Substitutions in a nanobody directed at bleomycin resistance protein

The nanobody covers a patch of bleomycin resistance protein where strands give way to loops. The strands present aromatic side chains and a histidine, while the loops add phenylalanine, methionine, proline, further histidines and an aspartate. All structures and effects on binding described here are computed by a structure prediction model, and none has been measured at the bench.

Target sequence: MRLGRATPILRMFDEGKAREFYVDWLQFKVQFEHRFGANMPLYLGLVRDDLELHLSEHHGDTTPGTRVRLAVDGIHAFYDDIASRRYAFLRPGAPQKQEWGEWDLTLTDPFGNKLTFYENMQ

Starting nanobody: QVKLEESGGGLVQAGGSLRLSCAASGRTFRIRRMGWFRQTPGKERELVAAINWTDDDTHYADSVKGRFTISRDNAKSTVYLQMNSLKPEDTAVYYCAAEDRFEFKLYWGPGTQVTVSS

Folding the sequences together gives this model.
Amino acid sequence: MRLGRATPILRMFDEGKAREFYVDWLQFKVQFEHRFGANMPLYLGLVRDDLELHLSEHHGDTTPGTRVRLAVDGIHAFYDDIASRRYAFLRPGAPQKQEWGEWDLTLTDPFGNKLTFYENMQ
Amino acid sequence: QVKLEESGGGLVQAGGSLRLSCAASGRTFRIRRMGWFRQTPGKERELVAAINWTDDDTHYADSVKGRFTISRDNAKSTVYLQMNSLKPEDTAVYYCAAEDRFEFKLYWGPGTQVTVSS
């Protein structure tokens, strides 16, 4: 028996703002989307490289304002990539060196979820 | 797999009532929410009512609010649709649906006919 990767479910309140941040700026692809029926909450599956995240408008799936830590191989290249594109509501700062031996970069999405991208120093 | 079986359909006069039941069997732990859809010939299925499996949040189509009530009995893996003050425009095949918690797809029952005569 072997436990695998986690797939975080983050709270979403607006489909347009979610797509602008995650798809247009951060370049996630929509792997799937689902509603039970018309006017019911949206559920999105997002993927970029090996990273999978889900977004839910359903209040019972998750709590808003969650932080997730997301491992990156090449965090400085990732910073250059997202800084090369324009997003209306923030400009990311460069990765910060932490005393415990990592570079990290935290982005806050439109719903208050915090994405901490990190890379361990070698 | 989840299997769904509806019951309680039939013929009723306008202003009357019917109660539909939908029993789920198989891997029912997979159910996230259940609901009822209806379909008239030549139209797409439309959502009528839905209820979450773990809390009592409900949703109703505008055309049935105040007349229809959805409820559930988790011990029996069953949902109910109480249909009151029925109108001829409620005539349709009613389908039970269950949403899979893990694959984000719907399981469907075979449907039950509801006919409301004027």

Residues are numbered sequentially along each chain, without an antibody numbering scheme. Each round alters the working design, the best-ranked nanobody so far.

Round 1 combines R33->V in CDR1, A50->F in CDR2 and K105->Y in CDR3. Binder R33 lies against target F36 and hydrogen-bonds to target H58, A50 touches target F36 and M40, and K105 grazes target H34. The variant ranks far worse and is dropped. It has no reliable placement on the target. Crowding by the ring at position 50 is plausible, but cannot be separated from the other changes.

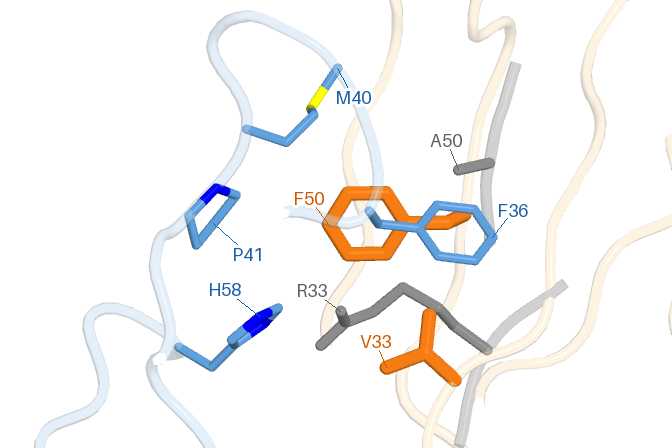
A50->F and R33->V near target F36, M40 and H58, with old side chains gray, new ones orange and target residues blue. The close-ups each come from a single predicted structure, whose polar contacts are dashed; the description keeps to bonds found in a majority of the models.

Round 2 makes R33->F alone, replacing the arginine that meets target F36 and H58. The result is a predicted gain, and F33 enters the working design. The ring gives up the hydrogen bond but rests against target F36, M40, P41 and H58. This largely nonpolar surface probably suits a broad aromatic face better than a charged group.

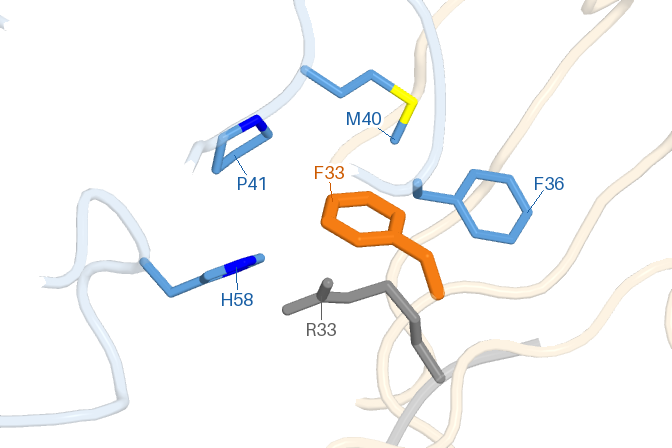
R33->F beside target F36, M40, P41 and H58.

Round 3 introduces A50->V, A97->M and E99->I. Both alanines touch target F36, and A50 also meets target M40. In CDR3, E99 lies against target H34 and F36 and hydrogen-bonds to the histidine. The predicted effect is strongly negative, leaving the working design unchanged. No dependable complex emerges, perhaps because bulk is added around target F36 while a polar contact is removed.

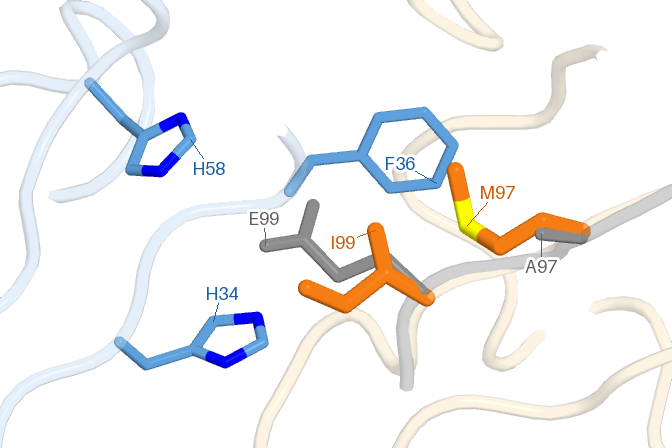
E99->I and A97->M overlaid on the earlier pose, with target H34, F36 and H58.

Round 4 tests R32->L, F33->D and N52->Y. Binder R32 touches target H58 and forms a salt bridge with target D61, F33 covers the patch around target F36, and N52 in CDR2 has no persistent partner. A large predicted loss follows, and the set is discarded. The binding geometry is uncertain, though losing a salt bridge and putting a carboxylate against nonpolar side chains could both be costly.

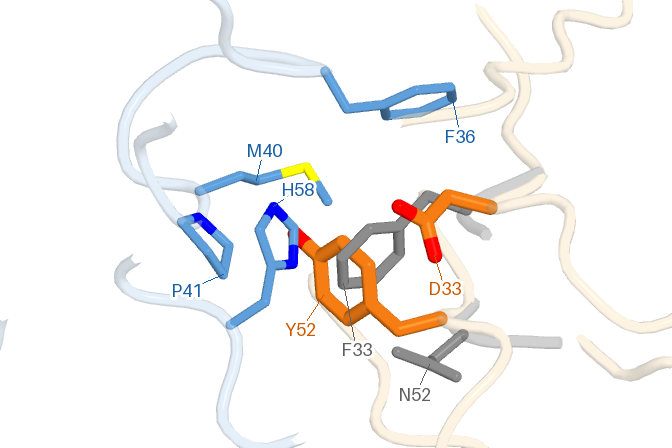
F33->D and N52->Y superimposed on the earlier pose, near target F36, M40, P41 and H58.

In round 5, A50->T changes the methyl group that meets target F36 and M40. It ranks far worse and is not kept. Even this modest enlargement leaves the model unable to place the nanobody reliably, suggesting little tolerance here for a branched, partly polar side chain.

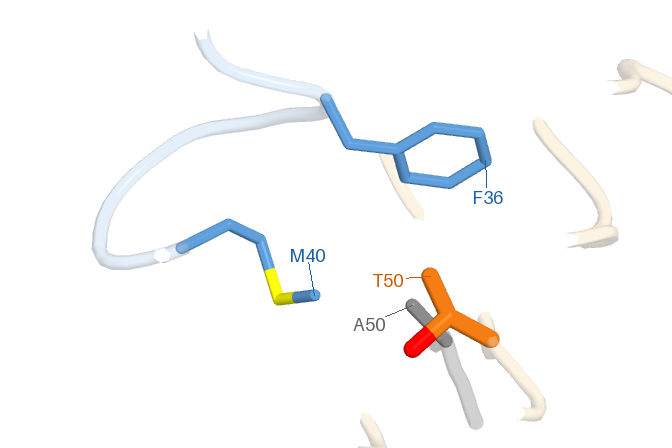
A50->T beside target F36 and M40.

Round 6 applies R32->Y to the CDR1 arginine that touches target H58 and pairs with target D61. The substitution is computed to be unfavorable, so arginine stays. Tyrosine still meets target H58, but the salt bridge disappears and binder F33 loses touch with target P41. The uncompensated loss of the charge pair is a likely cause.

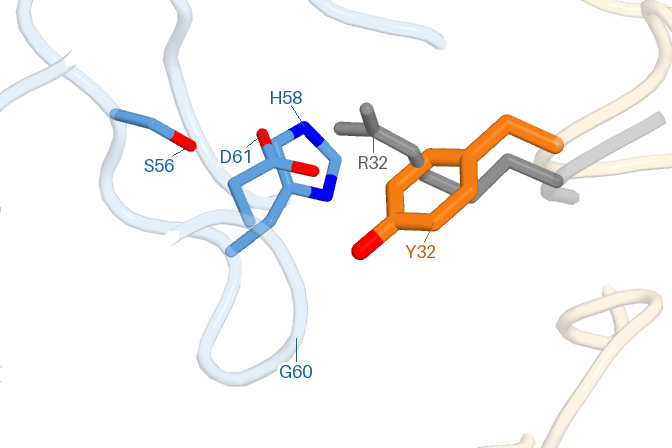
R32->Y with target S56, H58, G60 and D61.

Round 7 makes A97->F at the start of CDR3, where alanine contacts target F36. The predicted loss is large, and alanine is retained. No trustworthy pose is found. Aromatic rings often pack well together, but there is probably no room for another one here.

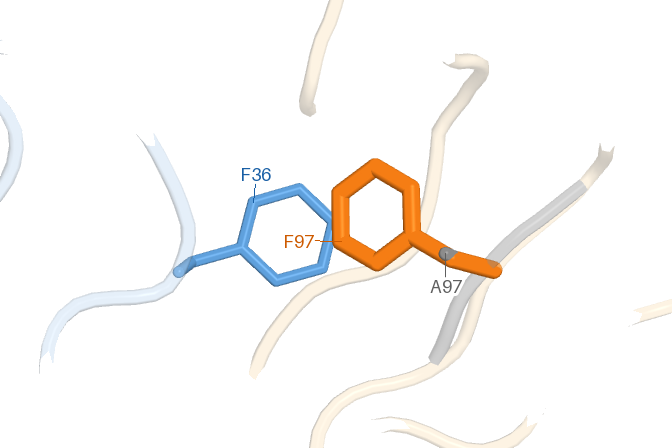
A97->F overlaid on the earlier pose, next to target F36.

Round 8 brings together F33->V, A50->E and K105->Y. Binder F33 and A50 share target F36 and M40, while K105 only brushes target H34. The combination ranks far worse and is set aside. Its contacts cannot be assigned, but valine presumably covers less surface than the ring, and glutamate may bury a charge in a tight nonpolar space.

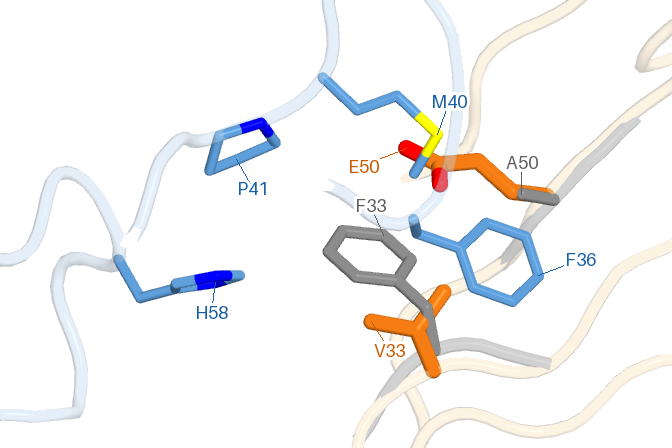
F33->V and A50->E laid over the earlier pose, with target F36, M40, P41 and H58.

Round 9 tries A97->L, again replacing an alanine that lies against target F36. The predicted effect is negative, though milder than with phenylalanine, and the working design stands. Leucine still touches target F36, but binder framework residue F37 no longer does. The extra bulk seems to displace an existing contact.

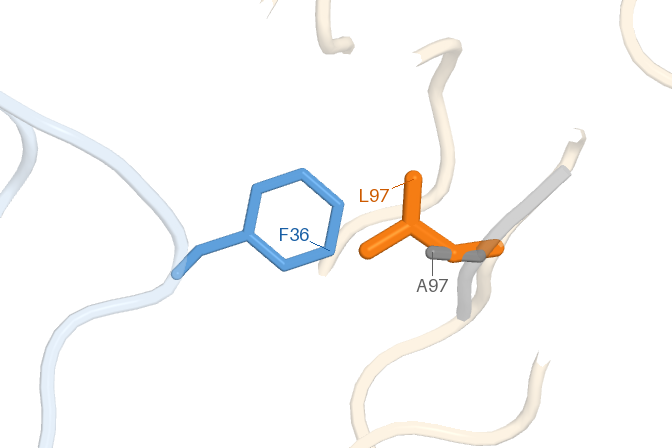
A97->L beside target F36.

Round 10 combines R32->Y, D57->S and L106->N. Binder R32 meets target H58 and D61, D57 in CDR2 makes no lasting contact, and L106 in CDR3 rests on target F36. The variant ranks better, and all three substitutions are carried forward. Y32 lies against target H58 and D61 and now hydrogen-bonds to the aspartate. N106 still touches target F36 and adds hydrogen bonds to its backbone and to target H34.

Elsewhere, binder E99 gains a hydrogen bond to the target F36 backbone and binder F37 reaches target G37, while A50 loses target M40 and F104 stops packing against target H34. Since R32->Y alone ranks worse, the gain appears to depend on its companions. The N106 amide, able to donate and accept hydrogen bonds, is a plausible contributor, but no variant isolates it.

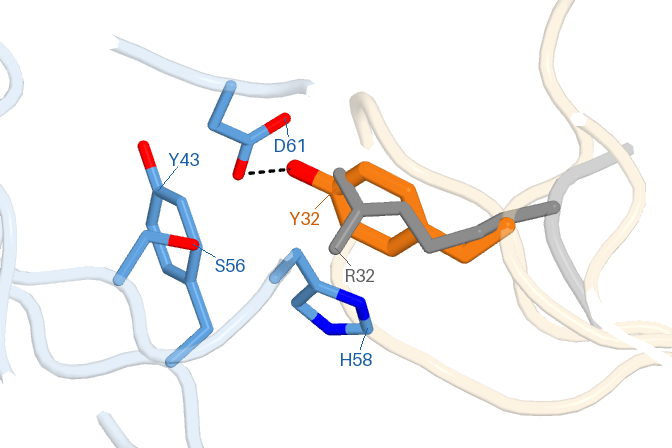
R32->Y with target Y43, S56, H58 and D61.

Round 11 tests K105->Y by itself, at a lysine that skims target H34. It is computed to be unfavorable and is dropped. Tyrosine hardly engages that histidine either. Binder F104 regains its packing on target H34, but E99 loses its bond to the target F36 backbone, so the cost may come from a shift in CDR3.

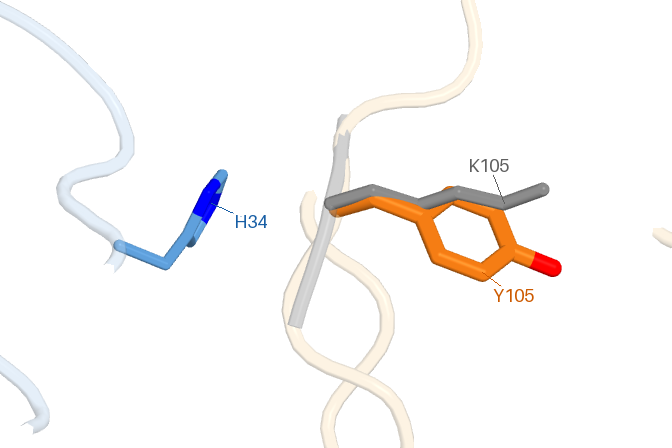
K105->Y near target H34.

Round 12 makes G35->E, at a CDR1 glycine in marginal contact with target F36. The predicted effect is strongly negative, and glycine remains. The model settles on no credible complex, probably because a long, charged side chain fits poorly so near the target's ring.

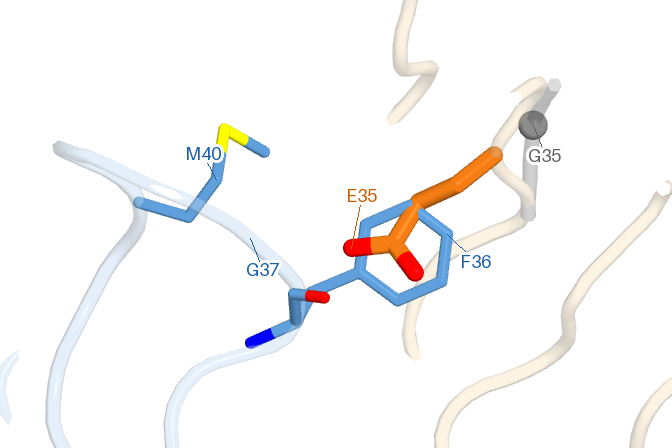
G35->E superimposed on the earlier pose, with target F36, G37 and M40.

Round 13 alters CDR3 with A97->D, F104->Y and N106->Y. Binder A97 touches target F36, F104 lies on target F32 and Y43 and has a backbone hydrogen bond with target H34, and N106 bonds to target H34 and F36. The set ranks far worse and is rejected. With no reliable pose, a buried charge at 97 and the loss of the amide at 106 are only candidate explanations.

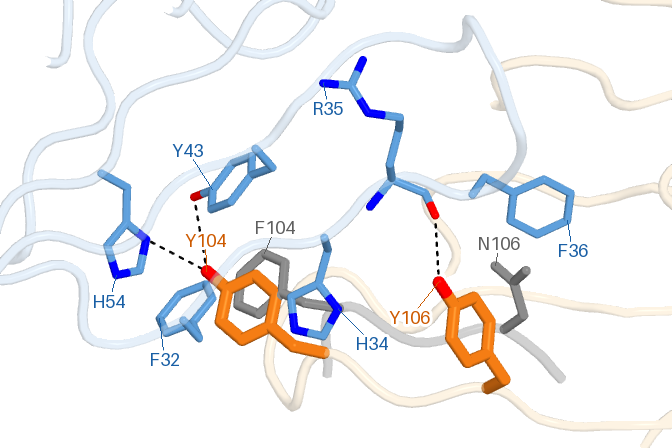
F104->Y and N106->Y among target F32, H34, F36 and Y43.

In round 14, D56->G replaces a CDR2 aspartate that has no steady partner on the target. It is computed to be favorable and joins the working design. Glycine has no such partner either, so contacts do not explain the result. Greater backbone freedom or reduced negative charge might.

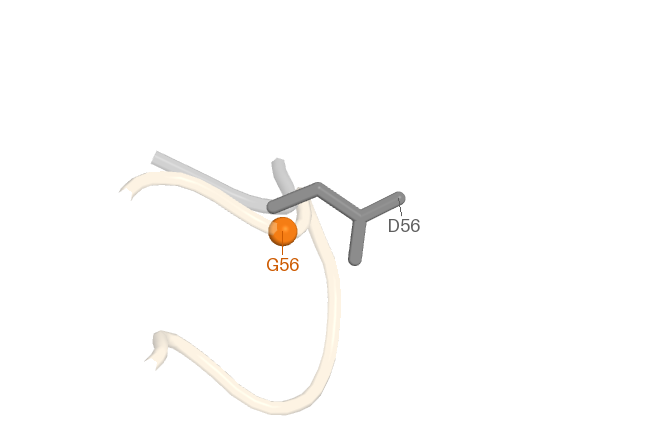
D56->G, with no target residue close enough to be drawn.

Round 15 introduces Y32->F, F33->Y and H59->K. Binder Y32 hydrogen-bonds to target D61, F33 spans target F36, M40, P41 and H58, and binder H59 in CDR2 touches target M40. The outcome is a predicted loss, and none is kept. Each new side chain retains the same neighbors, but the hydrogen bond from position 32 goes with its hydroxyl. That may account for the loss, although the other substitutions could contribute.

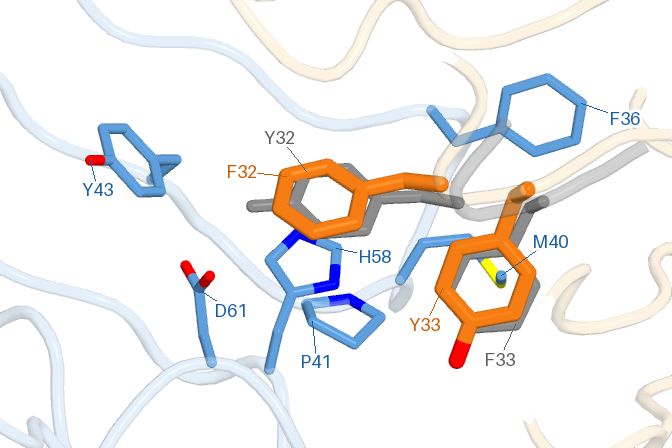
F33->Y and Y32->F with target F36, M40, P41, H58 and D61.

Round 16 applies Y32->L to the tyrosine lying against target H58 and D61. The variant ranks worse, so tyrosine stays. Leucine contacts only target H58. A salt bridge between binder R101 and target D61 also disappears, as does the bond from E99 to the target F36 backbone. The tyrosine may therefore help organize a wider polar network.

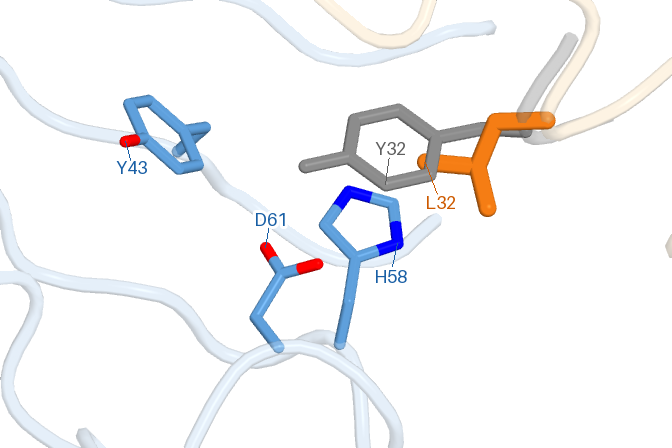
Y32->L near target Y43, H58 and D61.

Round 17 makes F33->L, replacing the ring that covers target F36, M40, P41 and H58. The predicted loss is large, and phenylalanine is retained. Leucine keeps target F36 and H58 but misses M40 and P41. Hydrophobicity alone appears insufficient without the reach and flat shape of the ring.

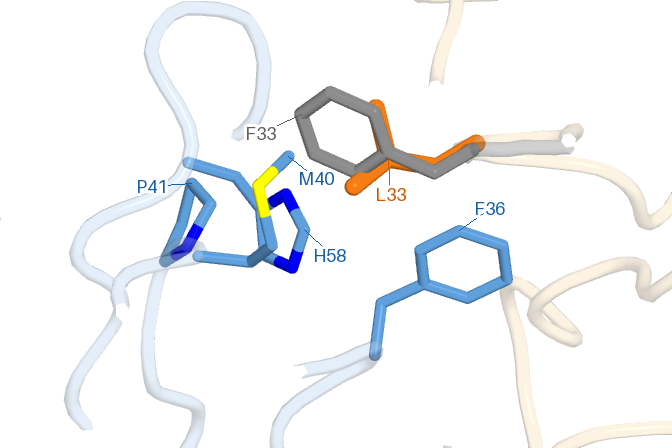
F33->L beside target F36, M40, P41 and H58.

Round 18 combines Y32->E, F33->L and R101->N. Binder Y32 and R101 both engage target D61, and F33 covers the neighboring nonpolar patch. The predicted effect is negative, and the working design is unchanged. E32 hydrogen-bonds to target H58 but sits near the like charge of target D61, which probably repels it. L33 again misses target M40 and P41, N101 has no stable contact, and E99 loses its bond to the target backbone. The penalty is smaller than for F33->L alone, which the contacts do not clearly explain.

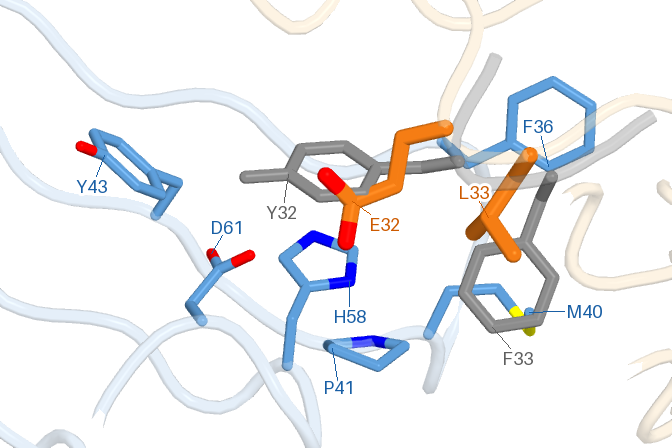
F33->L and Y32->E with target F36, M40, P41, H58 and D61.

Round 19 tests F33->W, G35->T and F104->L. Binder F33 rests on the patch around target F36, G35 only just reaches that residue, and F104 lies against target F32 and Y43. The variant ranks far worse and is discarded. Its placement is unresolved, and either crowding near target F36 or the loss of the ring at 104 could be responsible.

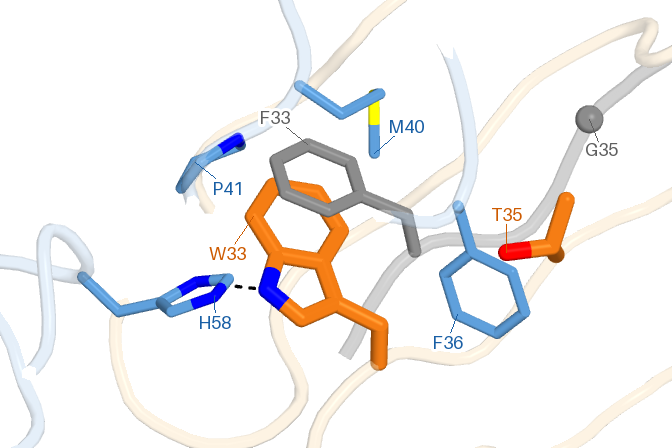
F33->W and G35->T near target F36, M40, P41 and H58.

The best design is the one reached in round 14, carrying R32->Y, R33->F, D56->G, D57->S and L106->N. It ranks far better than the starting nanobody, and its interface is predicted with moderate confidence.

Final nanobody: QVKLEESGGGLVQAGGSLRLSCAASGRTFRIYFMGWFRQTPGKERELVAAINWTDGSTHYADSVKGRFTISRDNAKSTVYLQMNSLKPEDTAVYYCAAEDRFEFKNYWGPGTQVTVSS

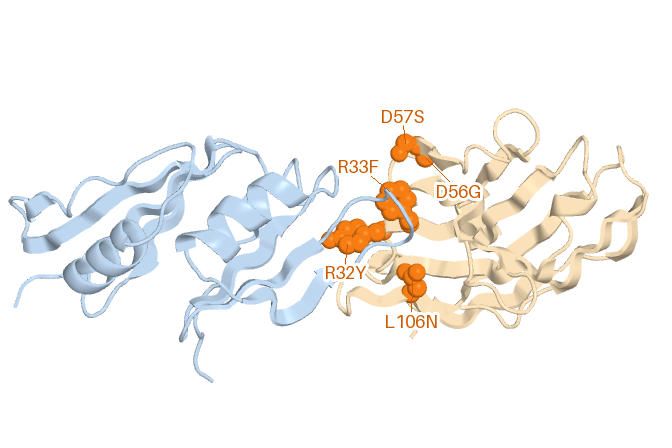
The final complex, with the target pale blue, the binder pale orange and side chains that differ from the start as orange spheres.

The predictions favor a binder that fits closely around target F36. Phenylalanine at binder position 33 extends this packing to target M40, P41 and H58, supported by framework F37 and L47. Binder H59 meets target M40, and F104 covers target F32 and Y43, although neither is tested alone. The nearby small residues G35, A50 and A97 are best left as they are, since every variant that enlarges one ranks worse.

Around this nonpolar center, the predictions favor matched polar groups: Y32 and R101 facing target D61, and E99 and N106 bonding to target H34 and the F36 backbone. Tyrosine improves on arginine at 32 only in the company of S57 and N106, and glycine is preferred to aspartate at 56 without touching the target. The changes to avoid are added bulk or charge close to target F36, a smaller aliphatic residue at 33, a side chain at 32 that cannot bond to target D61, and tyrosine at 105.